Nanobody mutants against a bacterial DUF4242 domain-containing protein

Target, a DUF4242 domain-containing protein from bacteria (possibly a single domain of it): MKTYEFTLIISEVDDKKAEAIYSKCADSSLGKRNSTTYVAFDREAESLEYAIDSAITDLKSVGVQPLHIEIEIPATV

Starting nanobody (VHH), numbered sequentially and not by an antibody scheme: QLQLVESGGGLVQAGGSMRLSCAASRNIAYFTVGWHRQAPGKQRELVAKIRRKRITYADSVKGRFTISRDNTKNTVYLQMNSLKVEDTAVYYCAADLYRDGYAYWGQGTQVTVSS

Predicted starting complex, target first:
Amino acid sequence: MKTYEFTLIISEVDDKKAEAIYSKCADSSLGKRNSTTYVAFDREAESLEYAIDSAITDLKSVGVQPLHIEIEIPATV
Amino acid sequence: QLQLVESGGGLVQAGGSMRLSCAASRNIAYFTVGWHRQAPGKQRELVAKIRRKRITYADSVKGRFTISRDNTKNTVYLQMNSLKVEDTAVYYCAADLYRDGYAYWGQGTQVTVSS
Repeated sequence: MKTYEFTLIISEVDDKKAEAIYSKCADSSLGKRNSTTYVAFDREAESLEYAIDSAITDLKSVGVQPLHIEIEIPATV
Repeated sequence: QLQLVESGGGLVQAGGSMRLSCAASRNIAYFTVGWHRQAPGKQRELVAKIRRKRITYADSVKGRFTISRDNTKNTVYLQMNSLKVEDTAVYYCAADLYRDGYAYWGQGTQVTVSS
């Protein structure tokens, strides 16, 4: 098990939807950047694929459709 | 919408203690809630914030102030001990569901620390 960091881009949500995300995903935090709403995850999983798939499933379960994913590429030395 | 009302401010002698309360109009369990203060002629500064179980303090208040939350009362507290004249300010409660902002603010409560 490793902790994977990634961000899912979503449409703007009202407070009810935001609370539903937090209730489902204890490892999440919402943010806004240049009018873009996002959910940052610190997800413990067996693989990056599973971490992303489970996060997408969680968001869909509360009526939120992910639009894009962002994963930071490590800085090169 | 979220309404925030601060209470508990007033006049206190240096070295004394005071507890501020921030009452919310609804459940704030998932909100980031912060206490900010603004002294005359100074910029508003973060004093303490709480999100879930994560707590952050300004260096100037570490070891003297304690932020806490009672979700059954929709209330966040700031316990202020060993108060100094420099702690004199209007204290504001603020909250947001988003990590990088505070969308909702109370009207503030005056804290005056006399020597």

Every structure and outcome here is a model's prediction of the interface, and none is an experimental measurement.

1. T32Y is predicted to bind better than the starting nanobody. In CDR1, threonine makes no lasting contact, while the longer tyrosine just reaches target Y22 and S29. Binder R51 also settles against target Y22, and binder D100 loses its hydrogen bond to target Y38. Since the new ring makes so little contact itself, it may help by positioning its neighbors. This mutant becomes the parent sequence.

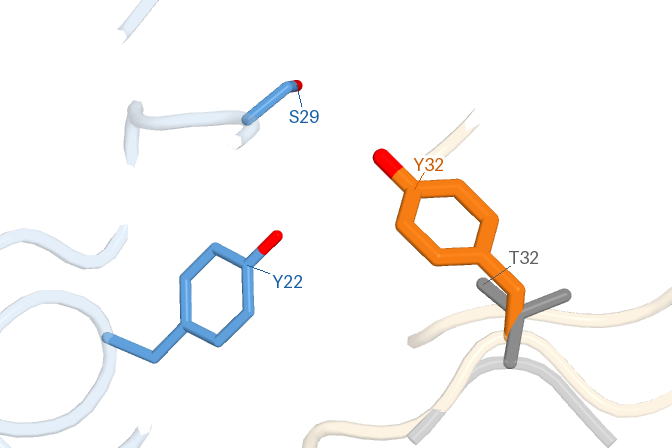
T32Y beside target Y22 and S29, with the old side chain in gray, the new one in orange and target residues in blue. These views use one predicted model apiece and draw its polar contacts as dashes; the description keeps to bonds found in a majority of the models.

2. A29R/Y98F is favored by the calculation over the parent sequence. Binder position 29, in CDR1, has no stable contact as either residue. In CDR3, removing the hydroxyl of Y98 costs a hydrogen bond to the backbone of target V13, but the ring stays against target L30, G31 and K32 and adds T37. The site may prefer a plain nonpolar ring, although the two mutations are not tested separately. Both join the parent sequence.

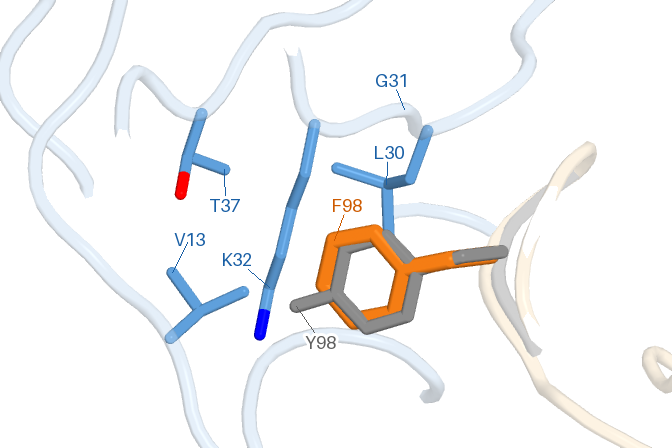
Y98F with target V13, L30, G31, K32 and T37.

3. R51W/F98W is predicted to bind far worse. In CDR2, W51 gives up arginine's hydrogen bond to the backbone of target S28 and lies against target Y22, S28 and S29. Binder W98 keeps the phenylalanine's contacts and adds target V13. Binder R52, R54 and R99 gain polar contacts, while binder L97 loses target A18. These mostly added contacts do not explain the drop, and the parent sequence is kept.

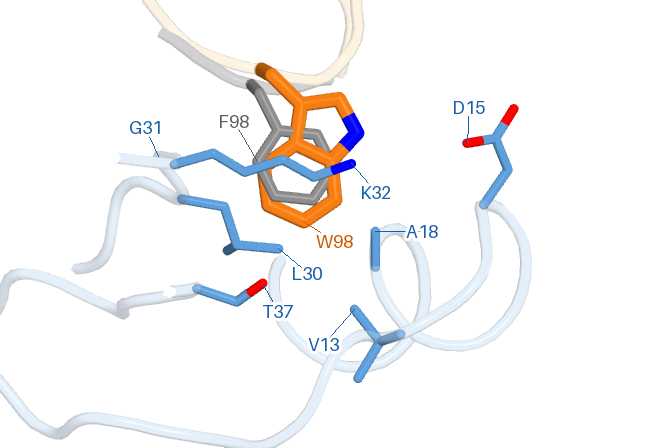
F98W with target V13, D15, A18, L30, G31, K32 and T37.

4. The reversion Y32T is expected to hurt. The light contact with target Y22 and S29 disappears, binder R51 leaves target Y22, and binder D100 recovers its hydrogen bond to target Y38. This mirrors mutant 1 and suggests that packing around target Y22 is worth more than that bond. The parent sequence retains Y32.

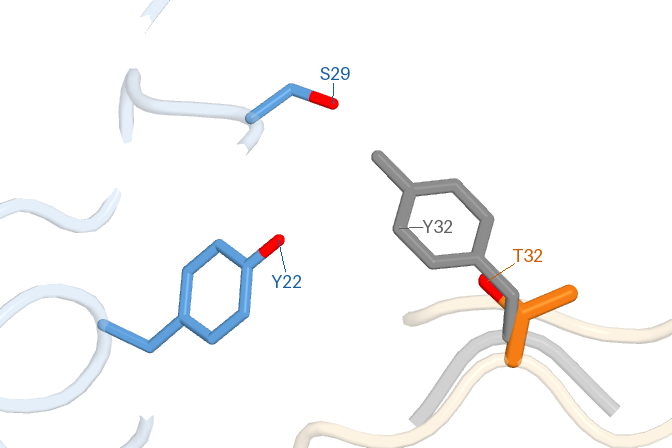
Y32T with target Y22 and S29.

5. The calculation strongly disfavors R99G/Y104F. Both mutations are in CDR3. Glycine keeps the backbone-to-backbone hydrogen bond with target L30 but has no side chain to rest on target Y38, and F104 lacks the hydroxyl that bonds to target D15. Binder F98 gains target V13, and binder D100 gains hydrogen bonds to target Y38 and the K32 backbone. Either lost contact, or a loop loosened by glycine, could outweigh these gains. Neither mutation is kept.

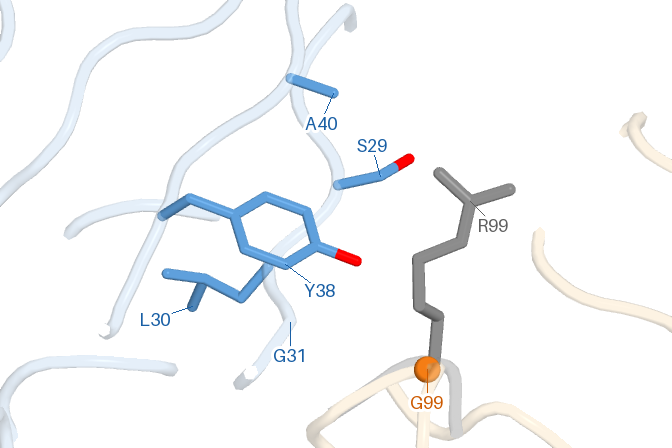
R99G with target S29, L30, G31, Y38 and A40.

6. R26Y/Y30K is much less likely to bind, by the model. In the parent sequence, R26 forms a salt bridge with target E19, and Y30 lies across target E19, Y22 and S23 on a helix. The mutant cannot be placed reliably, so its contacts are unknown. Removing both a charge pair and an aromatic surface plausibly weakens the hold of CDR1, but their shares cannot be separated. The parent sequence stands.

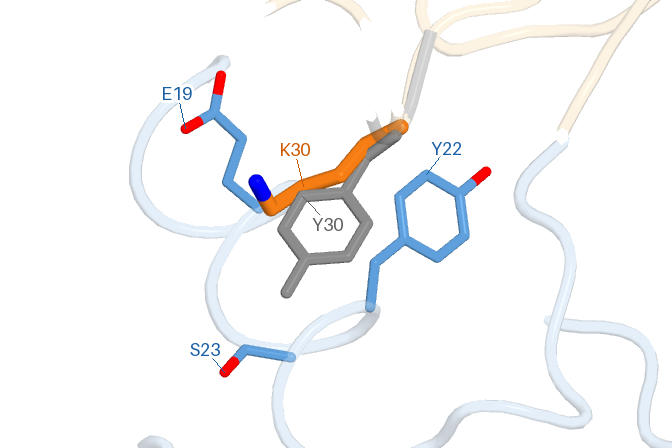
Y30K, with the mutant overlaid on the parent sequence's pose, beside target E19, Y22 and S23.

7. T56N leaves predicted binding about the same. Neither threonine nor asparagine makes a persistent target contact from this CDR2 position, so exchanging one small polar side chain for another probably matters little to the interface. The parent sequence keeps T56.

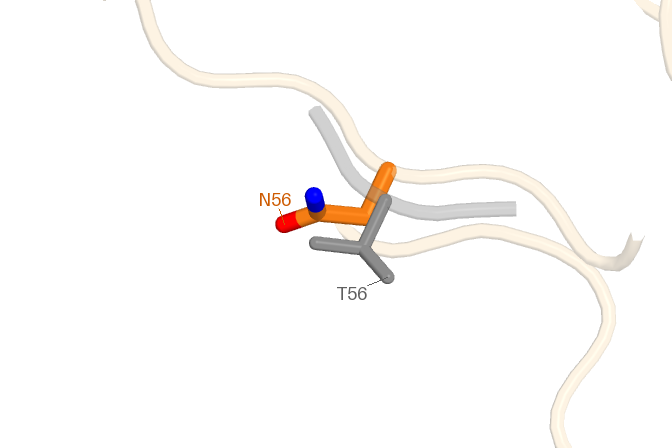
T56N, with no target residue near enough to draw.

8. Y104L is predicted to bind worse. The binder's tyrosine hydrogen-bonds to target D15, whereas leucine has no polar group to offer the carboxylate and finds no other steady partner. Losing that bond, and perhaps the ring that positions it, is the likely cost. The mutation is dropped.

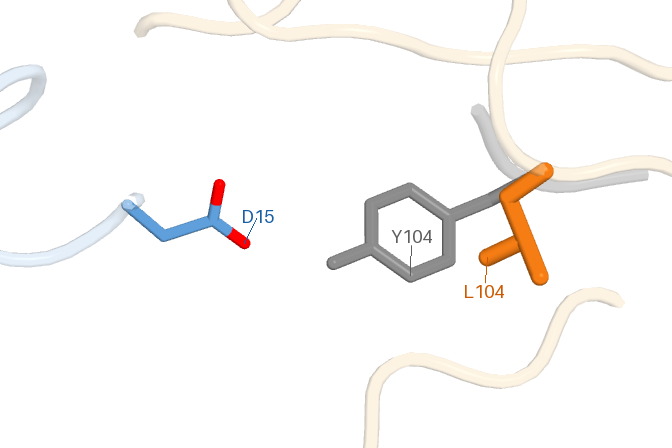
Y104L with target D15.

9. R51Y/L97Q is expected to hurt greatly. In the parent sequence, CDR3 residue L97 nestles among target D15, A18, E19 and Y22, and its backbone hydrogen-bonds to Y22. Binder R51 touches the same tyrosine and bonds to the backbone of target S28. The model finds no dependable arrangement for the mutant. A polar amide may be a poor substitute for leucine against this helix, though R51Y could also contribute. Neither is carried forward.

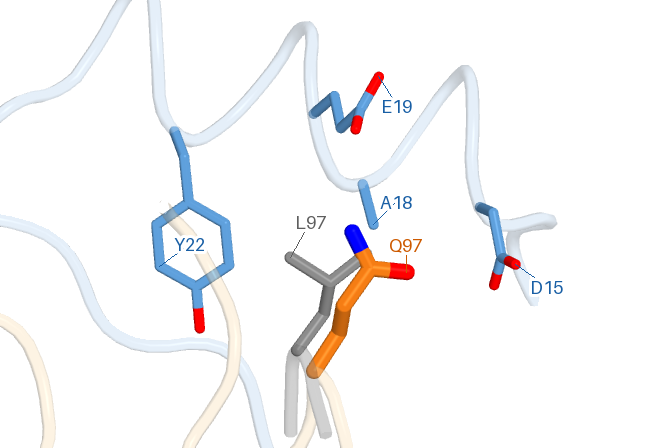
L97Q with target D15, A18, E19 and Y22.

10. Y32F/R99Y is disfavored by the calculation. Binder F32 still brushes target Y22, with target L30 replacing S29 as its other light contact. Binder Y99 preserves the main-chain hydrogen bond to target L30 but loses arginine's contact with target Y38, and binder R51 gains a hydrogen bond to target S29. The lost Y38 contact, also seen in mutant 5, may matter, as may the missing hydroxyl at binder position 32. The parent sequence is unchanged.

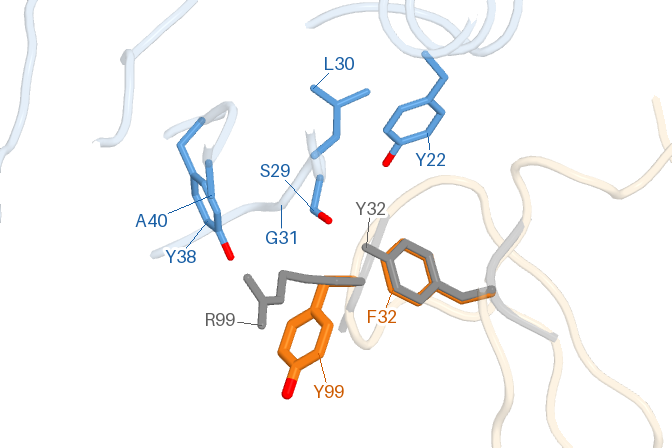
R99Y and Y32F with target Y22, S29, L30, G31, Y38 and A40.

11. By the model, Y32N/F98Y is less likely to bind. Asparagine, like threonine, makes no stable contact from binder position 32, and binder R51 again comes off target Y22. Binder Y98 regains the bond to the backbone of target V13 and loses target T37. Elsewhere, binder R99 gains a hydrogen bond to target S29, and binder L97 loses target A18. The result agrees with mutants 2 and 4 without isolating either mutation, and both are discarded.

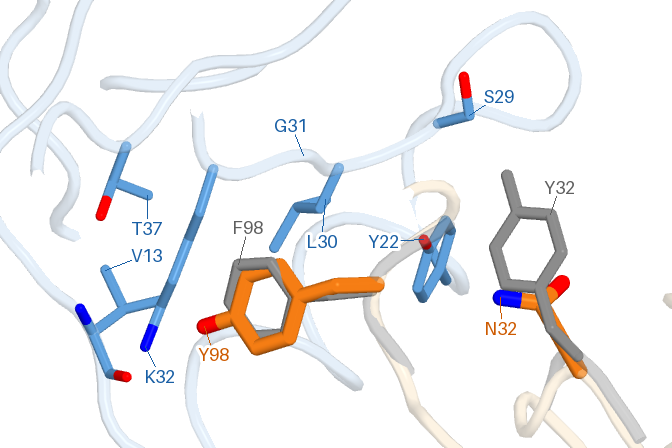
F98Y and Y32N with target V13, Y22, S29, L30, G31, K32 and T37.

12. F98D/R99F is predicted to bind far worse. In the parent sequence these CDR3 residues run along the target's strands, with F98 covering target L30, G31, K32 and T37, and R99 pairing with the backbone of target L30 and leaning on Y38. No trustworthy placement emerges for the mutant. A short, charged aspartate probably suits the phenyl ring's site poorly, and losing the arginine may add to the cost. The parent sequence stays.

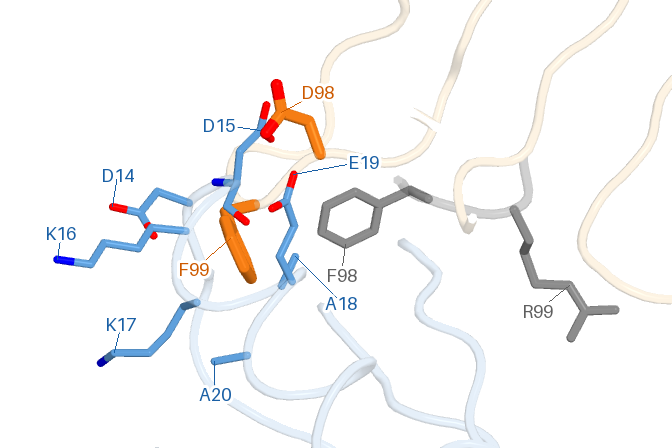
R99F and F98D, with the mutant overlaid on the parent sequence's pose, and target D14, D15, K16, K17, A18, E19 and A20.

13. The calculation disfavors Y104R. Arginine replaces the hydrogen bond to target D15 with a salt bridge, which looks like a good exchange, so the contacts alone do not explain the outcome. A flexible, charged side chain may cost more to order and desolvate than the ion pair returns. The parent sequence keeps Y104.

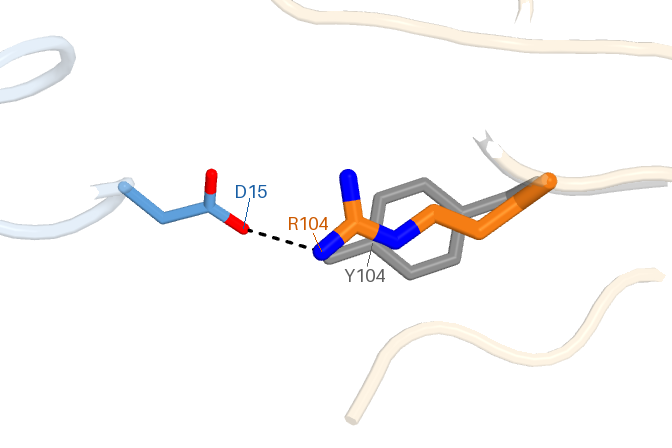
Y104R with target D15.

14. Y104E is expected to hurt. The hydrogen bond to target D15 is lost with nothing in its place, and glutamate would bring a like charge near that aspartate. Since leucine and arginine also fall short, the preference seems to be for tyrosine's shape and hydroxyl more than for any charge. The mutation is not kept.

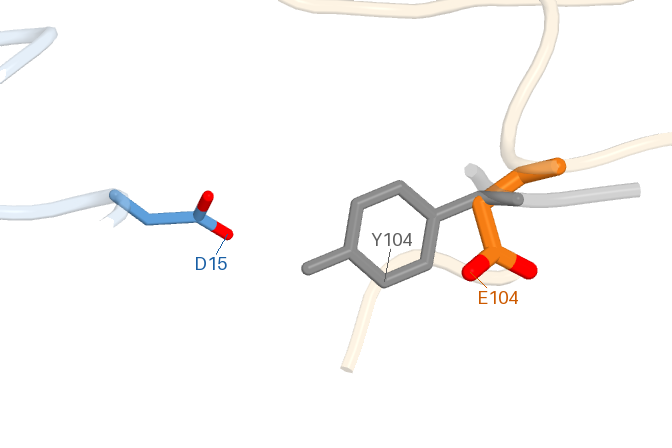
Y104E with target D15.

15. With F98V, the nanobody is predicted to bind worse. Valine still touches target L30 and G31 but no longer reaches K32 or T37. This single mutation suggests that nonpolar character is not enough, and that the side chain needs the span of a ring. F98 remains in the parent sequence.

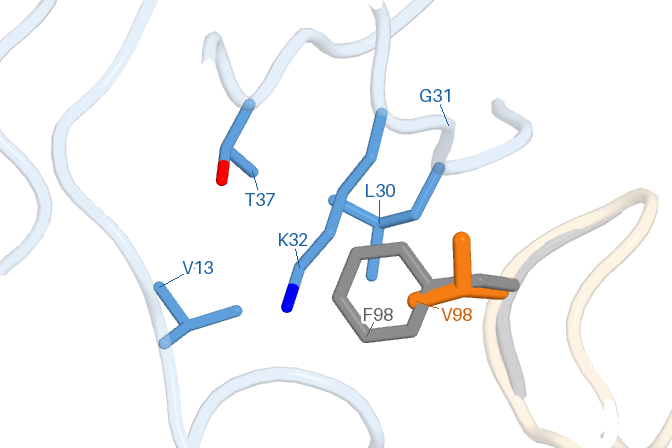
F98V with target V13, L30, G31, K32 and T37.

16. F31S/L97H is strongly disfavored by the calculation. The nanobody docks differently. In CDR1, F31 grazes target E19, whereas S31 grazes target L30. Binder H97 has none of leucine's contacts with target D15, A18, E19 and Y22, including the backbone hydrogen bond, and only skims target G31 and K32. As in mutant 9, losing the leucine may unseat the binder from the helix, but a second mutation again clouds the cause. Both are dropped.

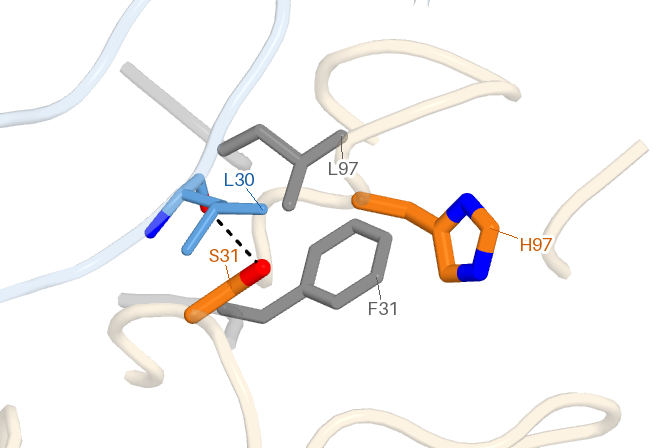
L97H and F31S with target L30, with the old binder overlaid on the new pose.

17. F31W/R51W is more likely to bind, by the model. Where binder F31 only grazes target E19, W31 hydrogen-bonds to it, presumably through the indole NH, and rests against target D15. Binder W51 trades the bond to the backbone of target S28 for broader contact over target Y22, S28 and S29. W51 makes the same contacts in mutant 3, which suggests that F98W is the liability there, or that W31 offsets a cost of W51 here. Both mutations are carried forward.

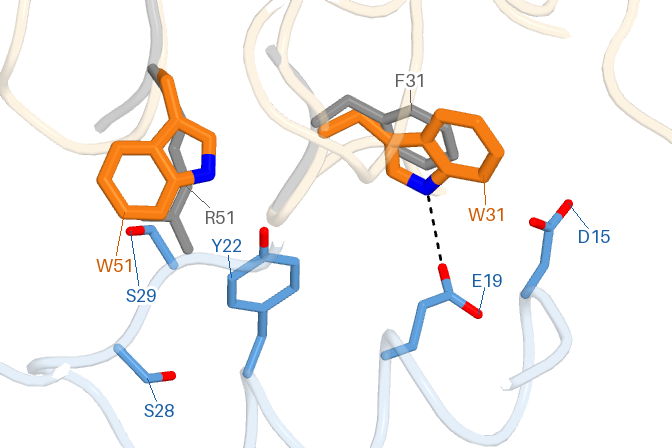
R51W and F31W with target D15, E19, Y22, S28 and S29.

The best design overall is mutant 17, which carries A29R/F31W/T32Y/R51W/Y98F. It is predicted to bind far better than the starting nanobody, and its interface is modelled with confidence.

Final sequence: QLQLVESGGGLVQAGGSMRLSCAASRNIRYWYVGWHRQAPGKQRELVAKIWRKRITYADSVKGRFTISRDNTKNTVYLQMNSLKVEDTAVYYCAADLFRDGYAYWGQGTQVTVSS

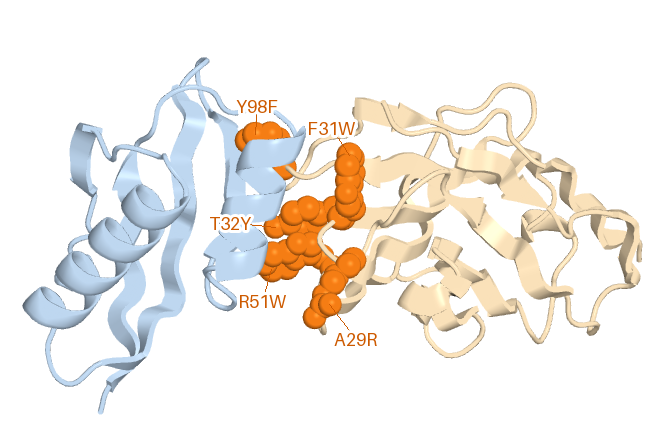
The whole final complex, with the target in pale blue, the binder in pale orange and side chains that differ from the start as orange spheres.

The predictions favor a binder that covers both the target's helical face, from D15 to S23, and the adjoining strand, from S28 to K32. Target Y22 is the hub, contacted by binder Y30, W51 and L97, while binder R52 hydrogen-bonds to the backbone of target Y22 and C25. Tyrosine at binder position 32 is preferred over threonine, probably because it supports this cluster. The helix's acidic residues take hydrogen-bond donors, with binder R26 and W31 on target E19 and binder Y104 on target D15. The tryptophans at binder positions 31 and 51 are supported only as a pair. Along the strand, the calculation favors phenylalanine at binder position 98, long enough to reach target K32 and T37, and arginine at 99, whose backbone pairs with target L30.

The clearest things to avoid, each from a single mutation, are threonine at binder position 32, valine at 98, and leucine, glutamate or even a salt-bridging arginine at 104. Double mutants also argue, less directly, against tryptophan or aspartate at 98 and against replacing binder R26, Y30, L97 or R99. Overall, the predictions favor well-fitted aromatic and nonpolar side chains on this surface, and an added hydrogen bond or salt bridge does not by itself signal better predicted binding.